Biochemist: The target is subunit IIB of a PTS system transporter from Actinomycetes, or possibly one domain of it, and the binder is a 125-residue nanobody, numbered sequentially along its chain.

Target sequence: MASKAEKIVAGLGGLDNIEEIEGCITRLRTEVNDPELVDEAALKAAGAHGVVKMGTAIQVVIGTDADPIAAEIEDMM

Starting nanobody: EVQLVESGGGLVQPGGSLRLSCAASGFTSDRYNMAWFRQAPGKEREGVSGINIRNGNTYYADSVKGRFTISSDNAKNTVYLQMNSLRPEDTAVYYCARTKGVRRRSLATDKFPYWGKGTLVTVSS

Backbone model:
Amino acid sequence: MASKAEKIVAGLGGLDNIEEIEGCITRLRTEVNDPELVDEAALKAAGAHGVVKMGTAIQVVIGTDADPIAAEIEDMM
Amino acid sequence: EVQLVESGGGLVQPGGSLRLSCAASGFTSDRYNMAWFRQAPGKEREGVSGINIRNGNTYYADSVKGRFTISSDNAKNTVYLQMNSLRPEDTAVYYCARTKGVRRRSLATDKFPYWGKGTLVTVSS
Repeated sequence: MASKAEKIVAGLGGLDNIEEIEGCITRLRTEVNDPELVDEAALKAAGAHGVVKMGTAIQVVIGTDADPIAAEIEDMM
Repeated sequence: EVQLVESGGGLVQPGGSLRLSCAASGFTSDRYNMAWFRQAPGKEREGVSGINIRNGNTYYADSVKGRFTISSDNAKNTVYLQMNSLRPEDTAVYYCARTKGVRRRSLATDKFPYWGKGTLVTVSS
């Protein structure tokens, strides 16, 4: 069963598409290789409240569990 | 203020070994990568090896695999590069560098905003 972190990774286009990540209080701040692979509907289904795309910079608004989720993703990298 | 200070460079014969250290200060977390780069005279700076400080995963340029080992001692905020079986083409100024956040395996110079001053390694008979 995929974790929330794994579902968010999939929605960002997979681990190979994530170039850099930082956790903020309520957001994941990411840099991705190909923004066309980012699936906003999948991210919302995984529990994201919003997705902000600015070129290759993608912020995923998660809520108060953003930092633990960022830590799980950082551990995969 | 983040500071990176390399040490351990020097003159060594081909086939010899050196261990470089990079002492880091001003860090408050383990959520970043560190890497070693090098620049030979007349050449562009190139990535050598990197490490994800948080999980310990390491990666290497093909030219140094099997000869160089990157490691960290997070309690001392220090990263090491053990260089074995040195060759004259390893002669360069070696720099340590740090990413802002945790980063997928990258040895591209523009992805590292923090740099040390460098330490010279000369491999010569």

What is the site like?

Structural biologist: It is strongly acidic. The target presents a strand running from E19 to E22, with D16 and I18 nearby, and a helix carrying D67, A71, E74 and D75, followed by M77. The nanobody's R31, N52, R54 and N55 face the helix, while its CDR3 follows the strand. All structures and binding effects here are computed, and only experiments could confirm them.

Biochemist: With the starting design as our reference, what does N55Y/V102N do?

Structural biologist: Predicted affinity is much lower, and no reliable pose emerges. In the reference, N55 of CDR2 hydrogen-bonds to the target's D75 backbone. V102 of CDR3 pairs its backbone with I21 and rests against E74 and M77. Added bulk at 55 or lost hydrophobic contact at 102 could be responsible.

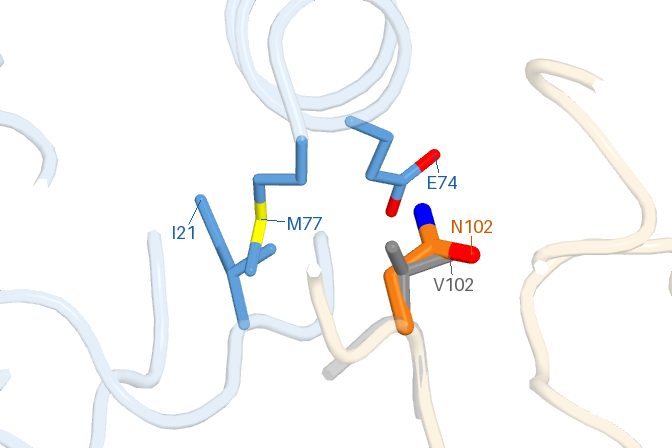
V102N overlaid on the reference pose near I21, E74 and M77, with the old side chain gray, the new one orange and target residues blue. Each close-up shows one of several predicted models, with close polar atoms joined by dashes; some don't hold up in repeat predictions, and the text doesn't count them.

Biochemist: What about G101D, in CDR3?

Structural biologist: By the model, it is far less likely to bind, and its placement is uncertain. The glycine's backbone hydrogen-bonds to the target's E20. Aspartate would bring a negative charge near E20 and E22, so repulsion is plausible.

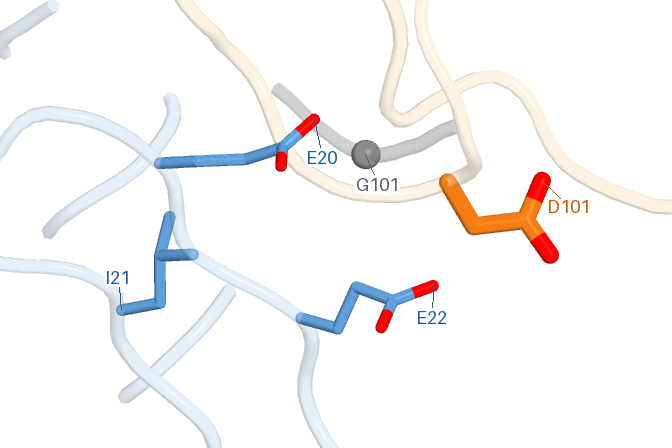
G101D overlaid on the reference pose beside the target's E20, I21 and E22.

Biochemist: And R54D, in CDR2?

Structural biologist: It is expected to be a weaker binder. R54 lies against the target's A71 and forms salt bridges with E74 and D75. Aspartate still touches E74 and hydrogen-bonds to the D75 backbone, but probably pays for sitting close to both carboxylates.

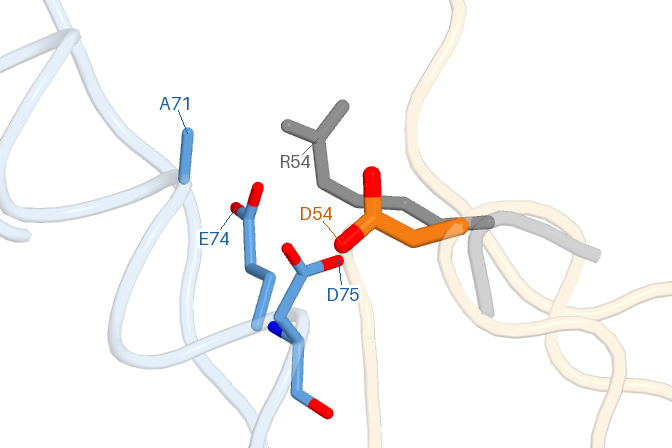
R54D beside the target's A71, E74 and D75.

Biochemist: How does R31N/R54T/G101F/R104K fare?

Structural biologist: Predicted affinity is about unchanged. R31 in CDR1 and R54 give up their salt bridges to the target helix, and their replacements touch only E74. In CDR3, F101 lies against E20 and E22, while K104 adds a salt bridge to E19 and a hydrogen bond to the D16 backbone. Gains there may offset losses at the helix. The reference stays.

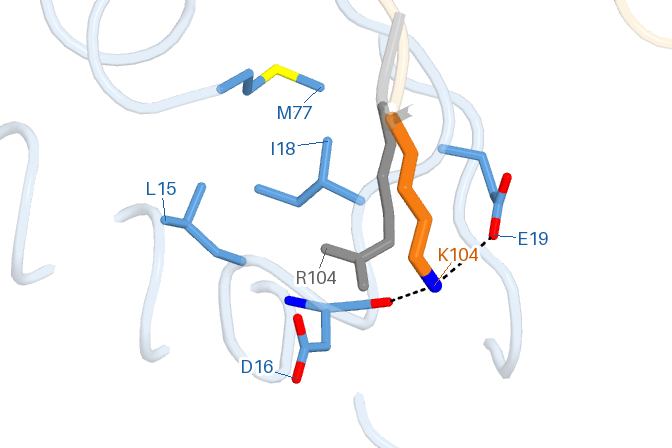
R104K among the target's L15, D16, I18, E19 and M77.

Biochemist: What happens with R31I/N55I?

Structural biologist: Predicted affinity decreases sharply, with no dependable pose. Isoleucine can reproduce neither R31's salt bridges to the target's D67 and E74 nor N55's side-chain hydrogen bonding at D75. Either loss could matter.

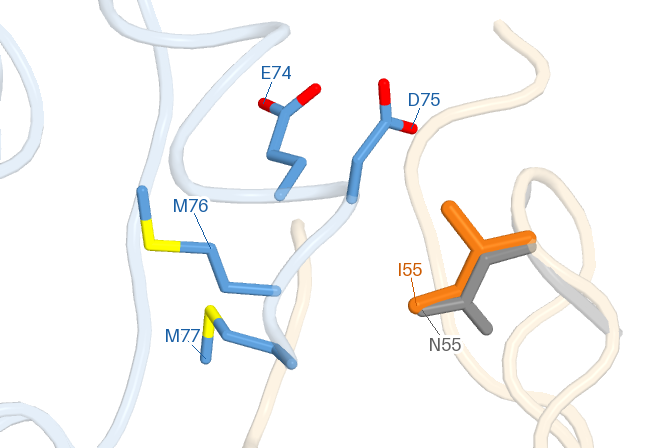
N55I overlaid on the reference pose near the target's E74, D75, M76 and M77.

Biochemist: What about T99K, in CDR3?

Structural biologist: It is predicted to be harmless but no improvement, so it is not kept. Threonine only grazes the target's E20, whereas lysine forms a salt bridge with it. The binder's N57 also engages M77, but R54 loses its A71 contact and its bridge to E74, so the changes may cancel.

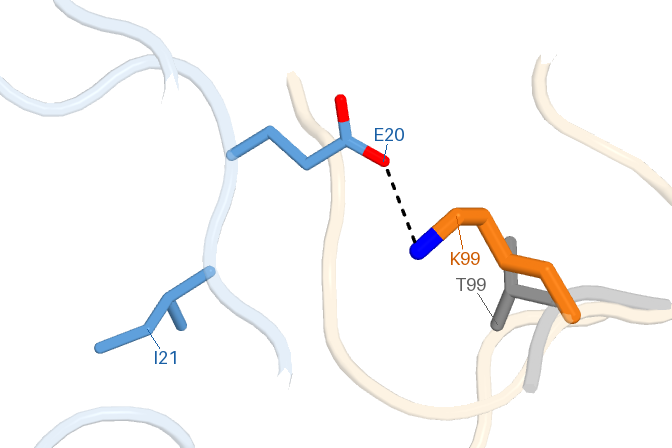
T99K near the target's E20 and I21, with the old binder overlaid on the new pose.

Biochemist: And R31Y/N33Y/T99S/G101S?

Structural biologist: This variant is expected to be a far weaker binder, and the model cannot place it with confidence. In the reference, the binder's N33 in CDR1 and T99 make little or no contact, while G101 bonds to the target's E20. Losing R31's salt bridges is one candidate cause among these mutations.

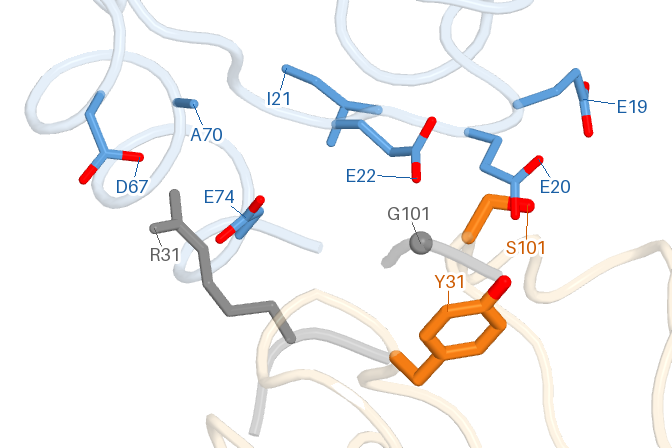
R31Y and G101S overlaid on the reference pose, with the target's E19 to E22, D67, A70 and E74.

Biochemist: What does R31S do alone?

Structural biologist: It is predicted to be very harmful, again leaving no reliable pose. Serine is too short and lacks the charge to bridge the target's D67 and E74. That suggests R31 is an anchor, although the earlier variant containing R31N held level, perhaps through compensation in CDR3.

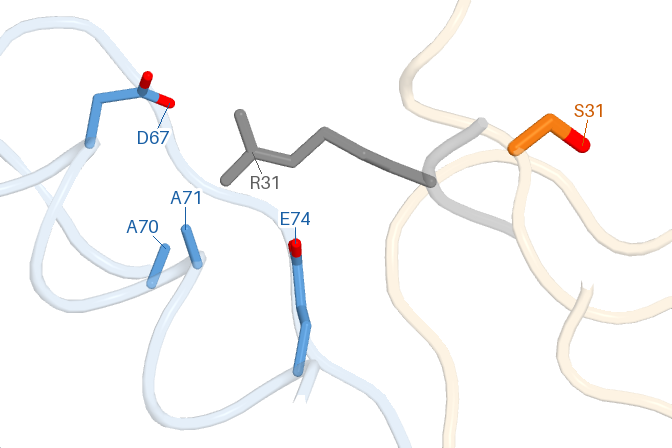
R31S overlaid on the reference pose near the target's D67, A70, A71 and E74.

Biochemist: How about N55Q?

Structural biologist: Predicted affinity hardly moves, and the reference stands. The longer amide hydrogen-bonds to the target's D75 itself instead of its backbone. The binder's N52 and R54 lose some helix contacts, while R104 gains hydrogen bonds to the L15 and I18 backbones. Either amide seems acceptable at 55.

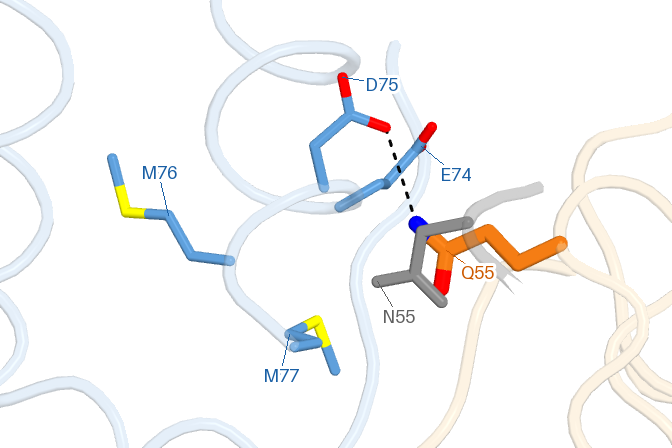
N55Q beside the target's E74, D75, M76 and M77.

Biochemist: What comes of N57H/R104K?

Structural biologist: Predicted affinity is higher, and this becomes the reference. Position 57 in CDR2 only brushes the target's M77, before and after. K104 keeps arginine's backbone pairing with E19 and, although it no longer leans on I18, adds a salt bridge to E19 and a hydrogen bond to the D16 backbone. The binder's R54 also gains contacts with A71 and D75. The lysine offers the more visible explanation, but neither mutation is isolated.

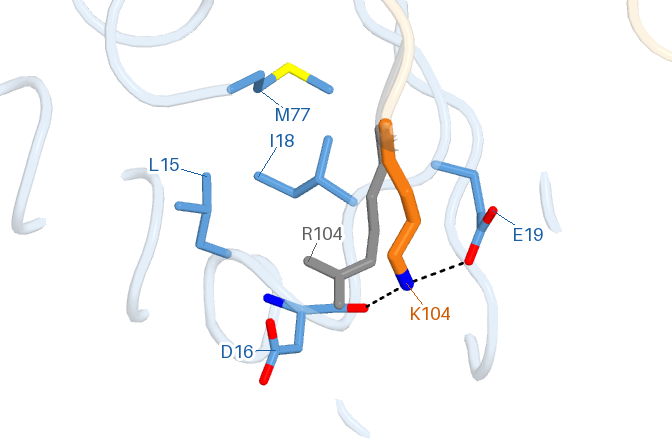
R104K with the target's L15, D16, I18, E19 and M77.

Biochemist: And G101F on that background?

Structural biologist: Predicted affinity increases greatly, making this the new reference. Glycine's backbone hydrogen bond to the target's E20 gives way to a ring lying against E20 and E22, and the binder's K100 loses its contact with E22. Glutamates have nonpolar methylene groups behind their charged tips, and the ring probably covers these without bringing the charge that aspartate did.

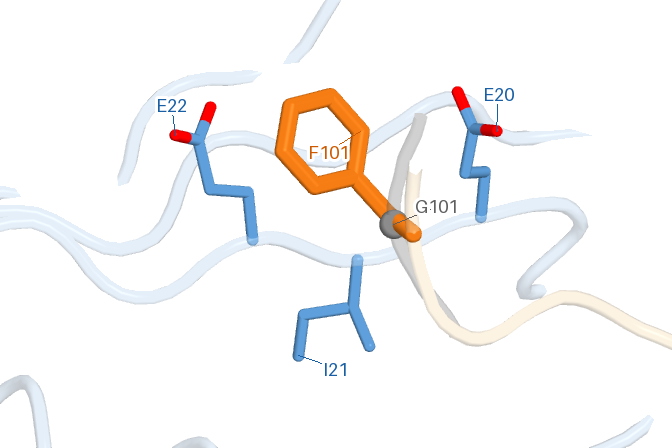
G101F beside the target's E20, I21 and E22.

Biochemist: What does F101W/V102L/R103Y/R105K give?

Structural biologist: The model makes it much less likely to bind and finds no convincing pose. All these mutations are in CDR3. The larger side chains at 101 and 102 may crowd the target strand, and tyrosine removes R103's salt bridges to E19 and E20. R105 only skims M77. No single culprit can be named.

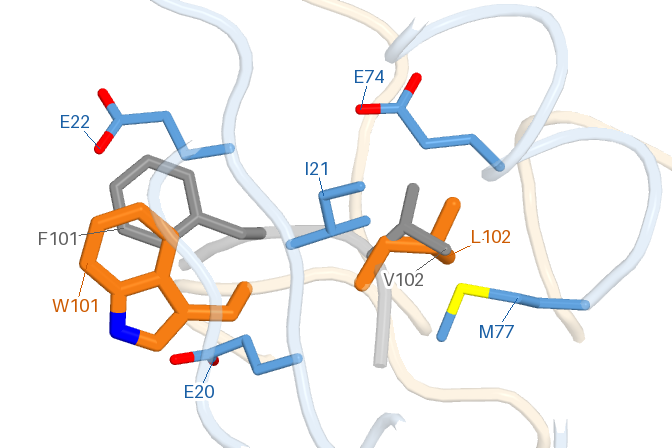
F101W and V102L overlaid on the reference pose, with the target's E20, I21, E22, E74 and M77.

Biochemist: And R31A/N52R/R54V/T99S?

Structural biologist: Predicted affinity is far lower, with the pose unresolved. The variant removes R31's salt bridges to the target's D67 and E74 and R54's to D75. It also puts a long arginine where N52 of CDR2 hydrogen-bonds to the E74 backbone. T99 has no lasting contact here, so the disrupted hold on the helix is the likelier cause.

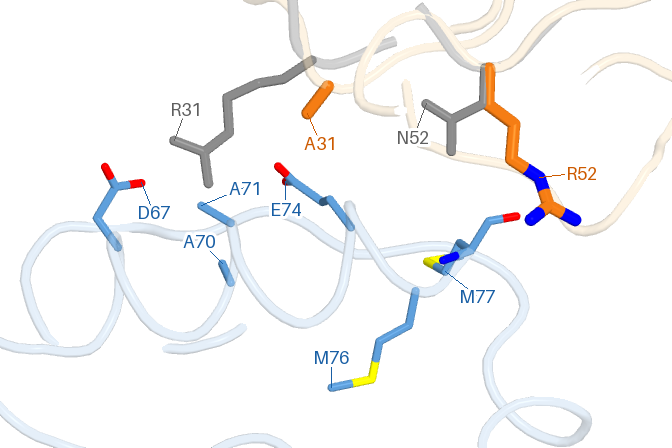
R31A and N52R overlaid on the reference pose near the target's D67, A70, A71, E74, M76 and M77.

Biochemist: What about H57N/F101G/K104R/T109A?

Structural biologist: It is expected to be a much weaker binder. This restores the starting sequence except at 109, a CDR3 position with no stable target contact. Position 57 still only brushes M77. R104 forms salt bridges to D16 and E19, but the ring against E20 and E22 is gone. Given the effect of G101F alone, that loss probably explains much of the drop.

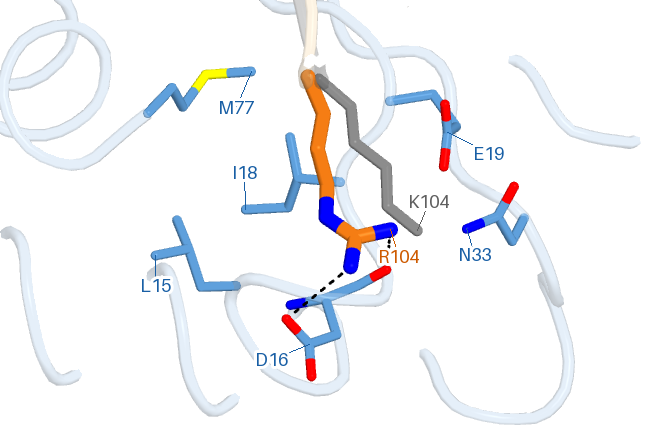
K104R among the target's L15, D16, I18, E19, N33 and M77.

Biochemist: How does R54K/A108D compare?

Structural biologist: Predicted affinity is essentially the same, so the reference is unchanged. Lysine preserves arginine's salt bridge to the target's D75 and its contacts with A71 and E74, adding a hydrogen bond to the A71 backbone. Position 108 in CDR3 makes no regular contact, which may be why an acid is tolerated there.

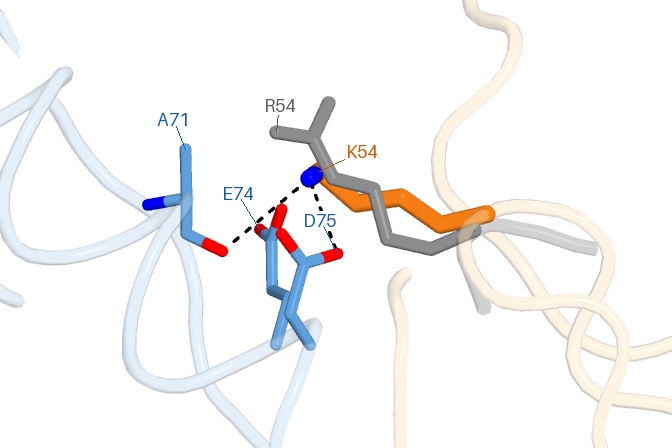
R54K near the target's A71, E74 and D75.

Biochemist: And R54K/K111R?

Structural biologist: This pair is predicted to be neutral and is not adopted. K54 again bridges to the target's D75. At 111 in CDR3, lysine has no consistent contact and arginine only just reaches E19. Both mutations conserve charge and alter the interface little.

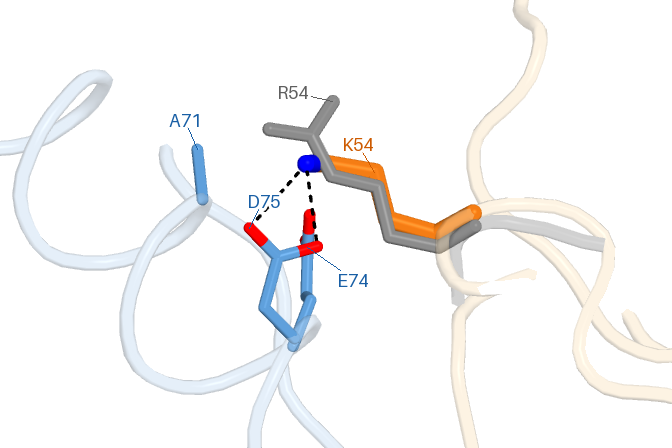
R54K with the target's A71, E74 and D75.

Biochemist: What about R54K/R103I/A108D/K111R?

Structural biologist: Predicted affinity increases, and the variant becomes the reference. I103 gives up arginine's salt bridges to the target's E19 and E20 but stays against E20, while R111 now forms a salt bridge with E19. K54 keeps the D75 bridge, D108 remains out of contact, and the binder's N55 gains a hydrogen bond to the E74 backbone. Isoleucine may make room for R111. The other mutations were neutral in pairs, but R103I never appears alone, so the credit belongs to the combination.

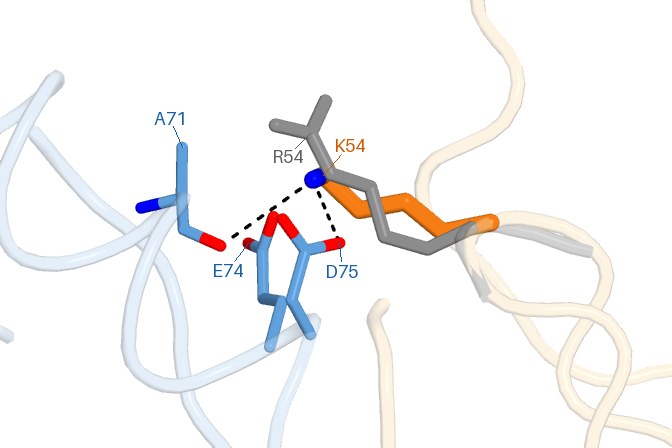
R54K alongside the target's A71, E74 and D75.

Biochemist: What does N52E do?

Structural biologist: It is predicted to be severely harmful, and no trustworthy pose remains. Asparagine's amide can donate a hydrogen bond to the target's E74 backbone. Glutamate cannot, and it would bring a longer, negative side chain up to an acidic helix.

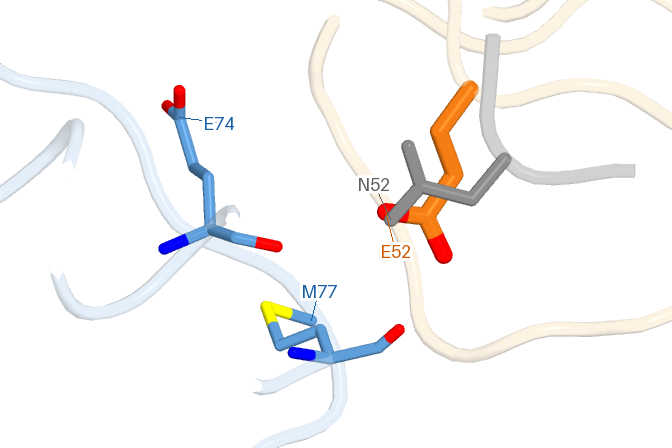
N52E overlaid on the reference pose near the target's E74 and M77.

Biochemist: And T28S/D110S?

Structural biologist: Predicted affinity stays about level, and the reference is retained. Neither position 28 in CDR1 nor 110 in CDR3 has a persistent target contact, before or after. Removing an acid away from the interface apparently offers little.

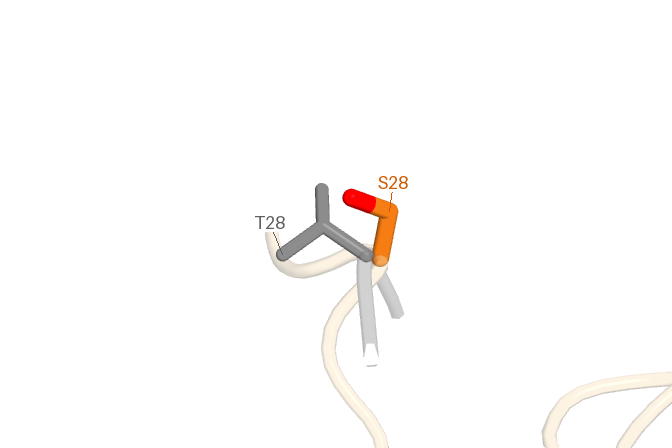
T28S, with no target residue close enough to be drawn.

Biochemist: Which design is best overall?

Structural biologist: The one carrying R54K/N57H/G101F/R103I/R104K/A108D/K111R. Its predicted affinity is much higher than the starting design's, and its interface is modelled with confidence.

Final nanobody: EVQLVESGGGLVQPGGSLRLSCAASGFTSDRYNMAWFRQAPGKEREGVSGINIKNGHTYYADSVKGRFTISSDNAKNTVYLQMNSLRPEDTAVYYCARTKFVIKRSLDTDRFPYWGKGTLVTVSS

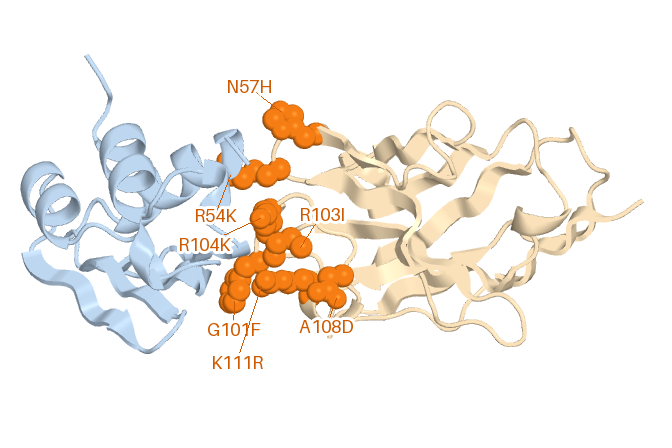
The final complex, with the target pale blue, the binder pale orange and side chains that differ from the start as orange spheres.

Biochemist: So what does this target want from a binder?

Structural biologist: At the target helix, the predictions favor arginine at binder position 31 for D67 and E74, and lysine or arginine at 54 for D75. They also favor neutral amides for hydrogen bonding: asparagine at 52, and asparagine or glutamine at 55.

Along the target strand, they favor phenylalanine at 101 against E20 and E22, the clearest gain from a single mutation. V102 and K104 pair their backbones with I21 and E19, with the valine also covering M77 and the lysine bridging to E19. Isoleucine at 103 with arginine at 111 is favored as part of a combination.

The predictions argue against acids at 52, 54 and 101, and against giving up R31 without compensation. Enlarging several strand-facing residues at once also looks risky. Extra salt bridges do not guarantee higher predicted affinity, and even this acidic surface appears to reward well-placed nonpolar contact.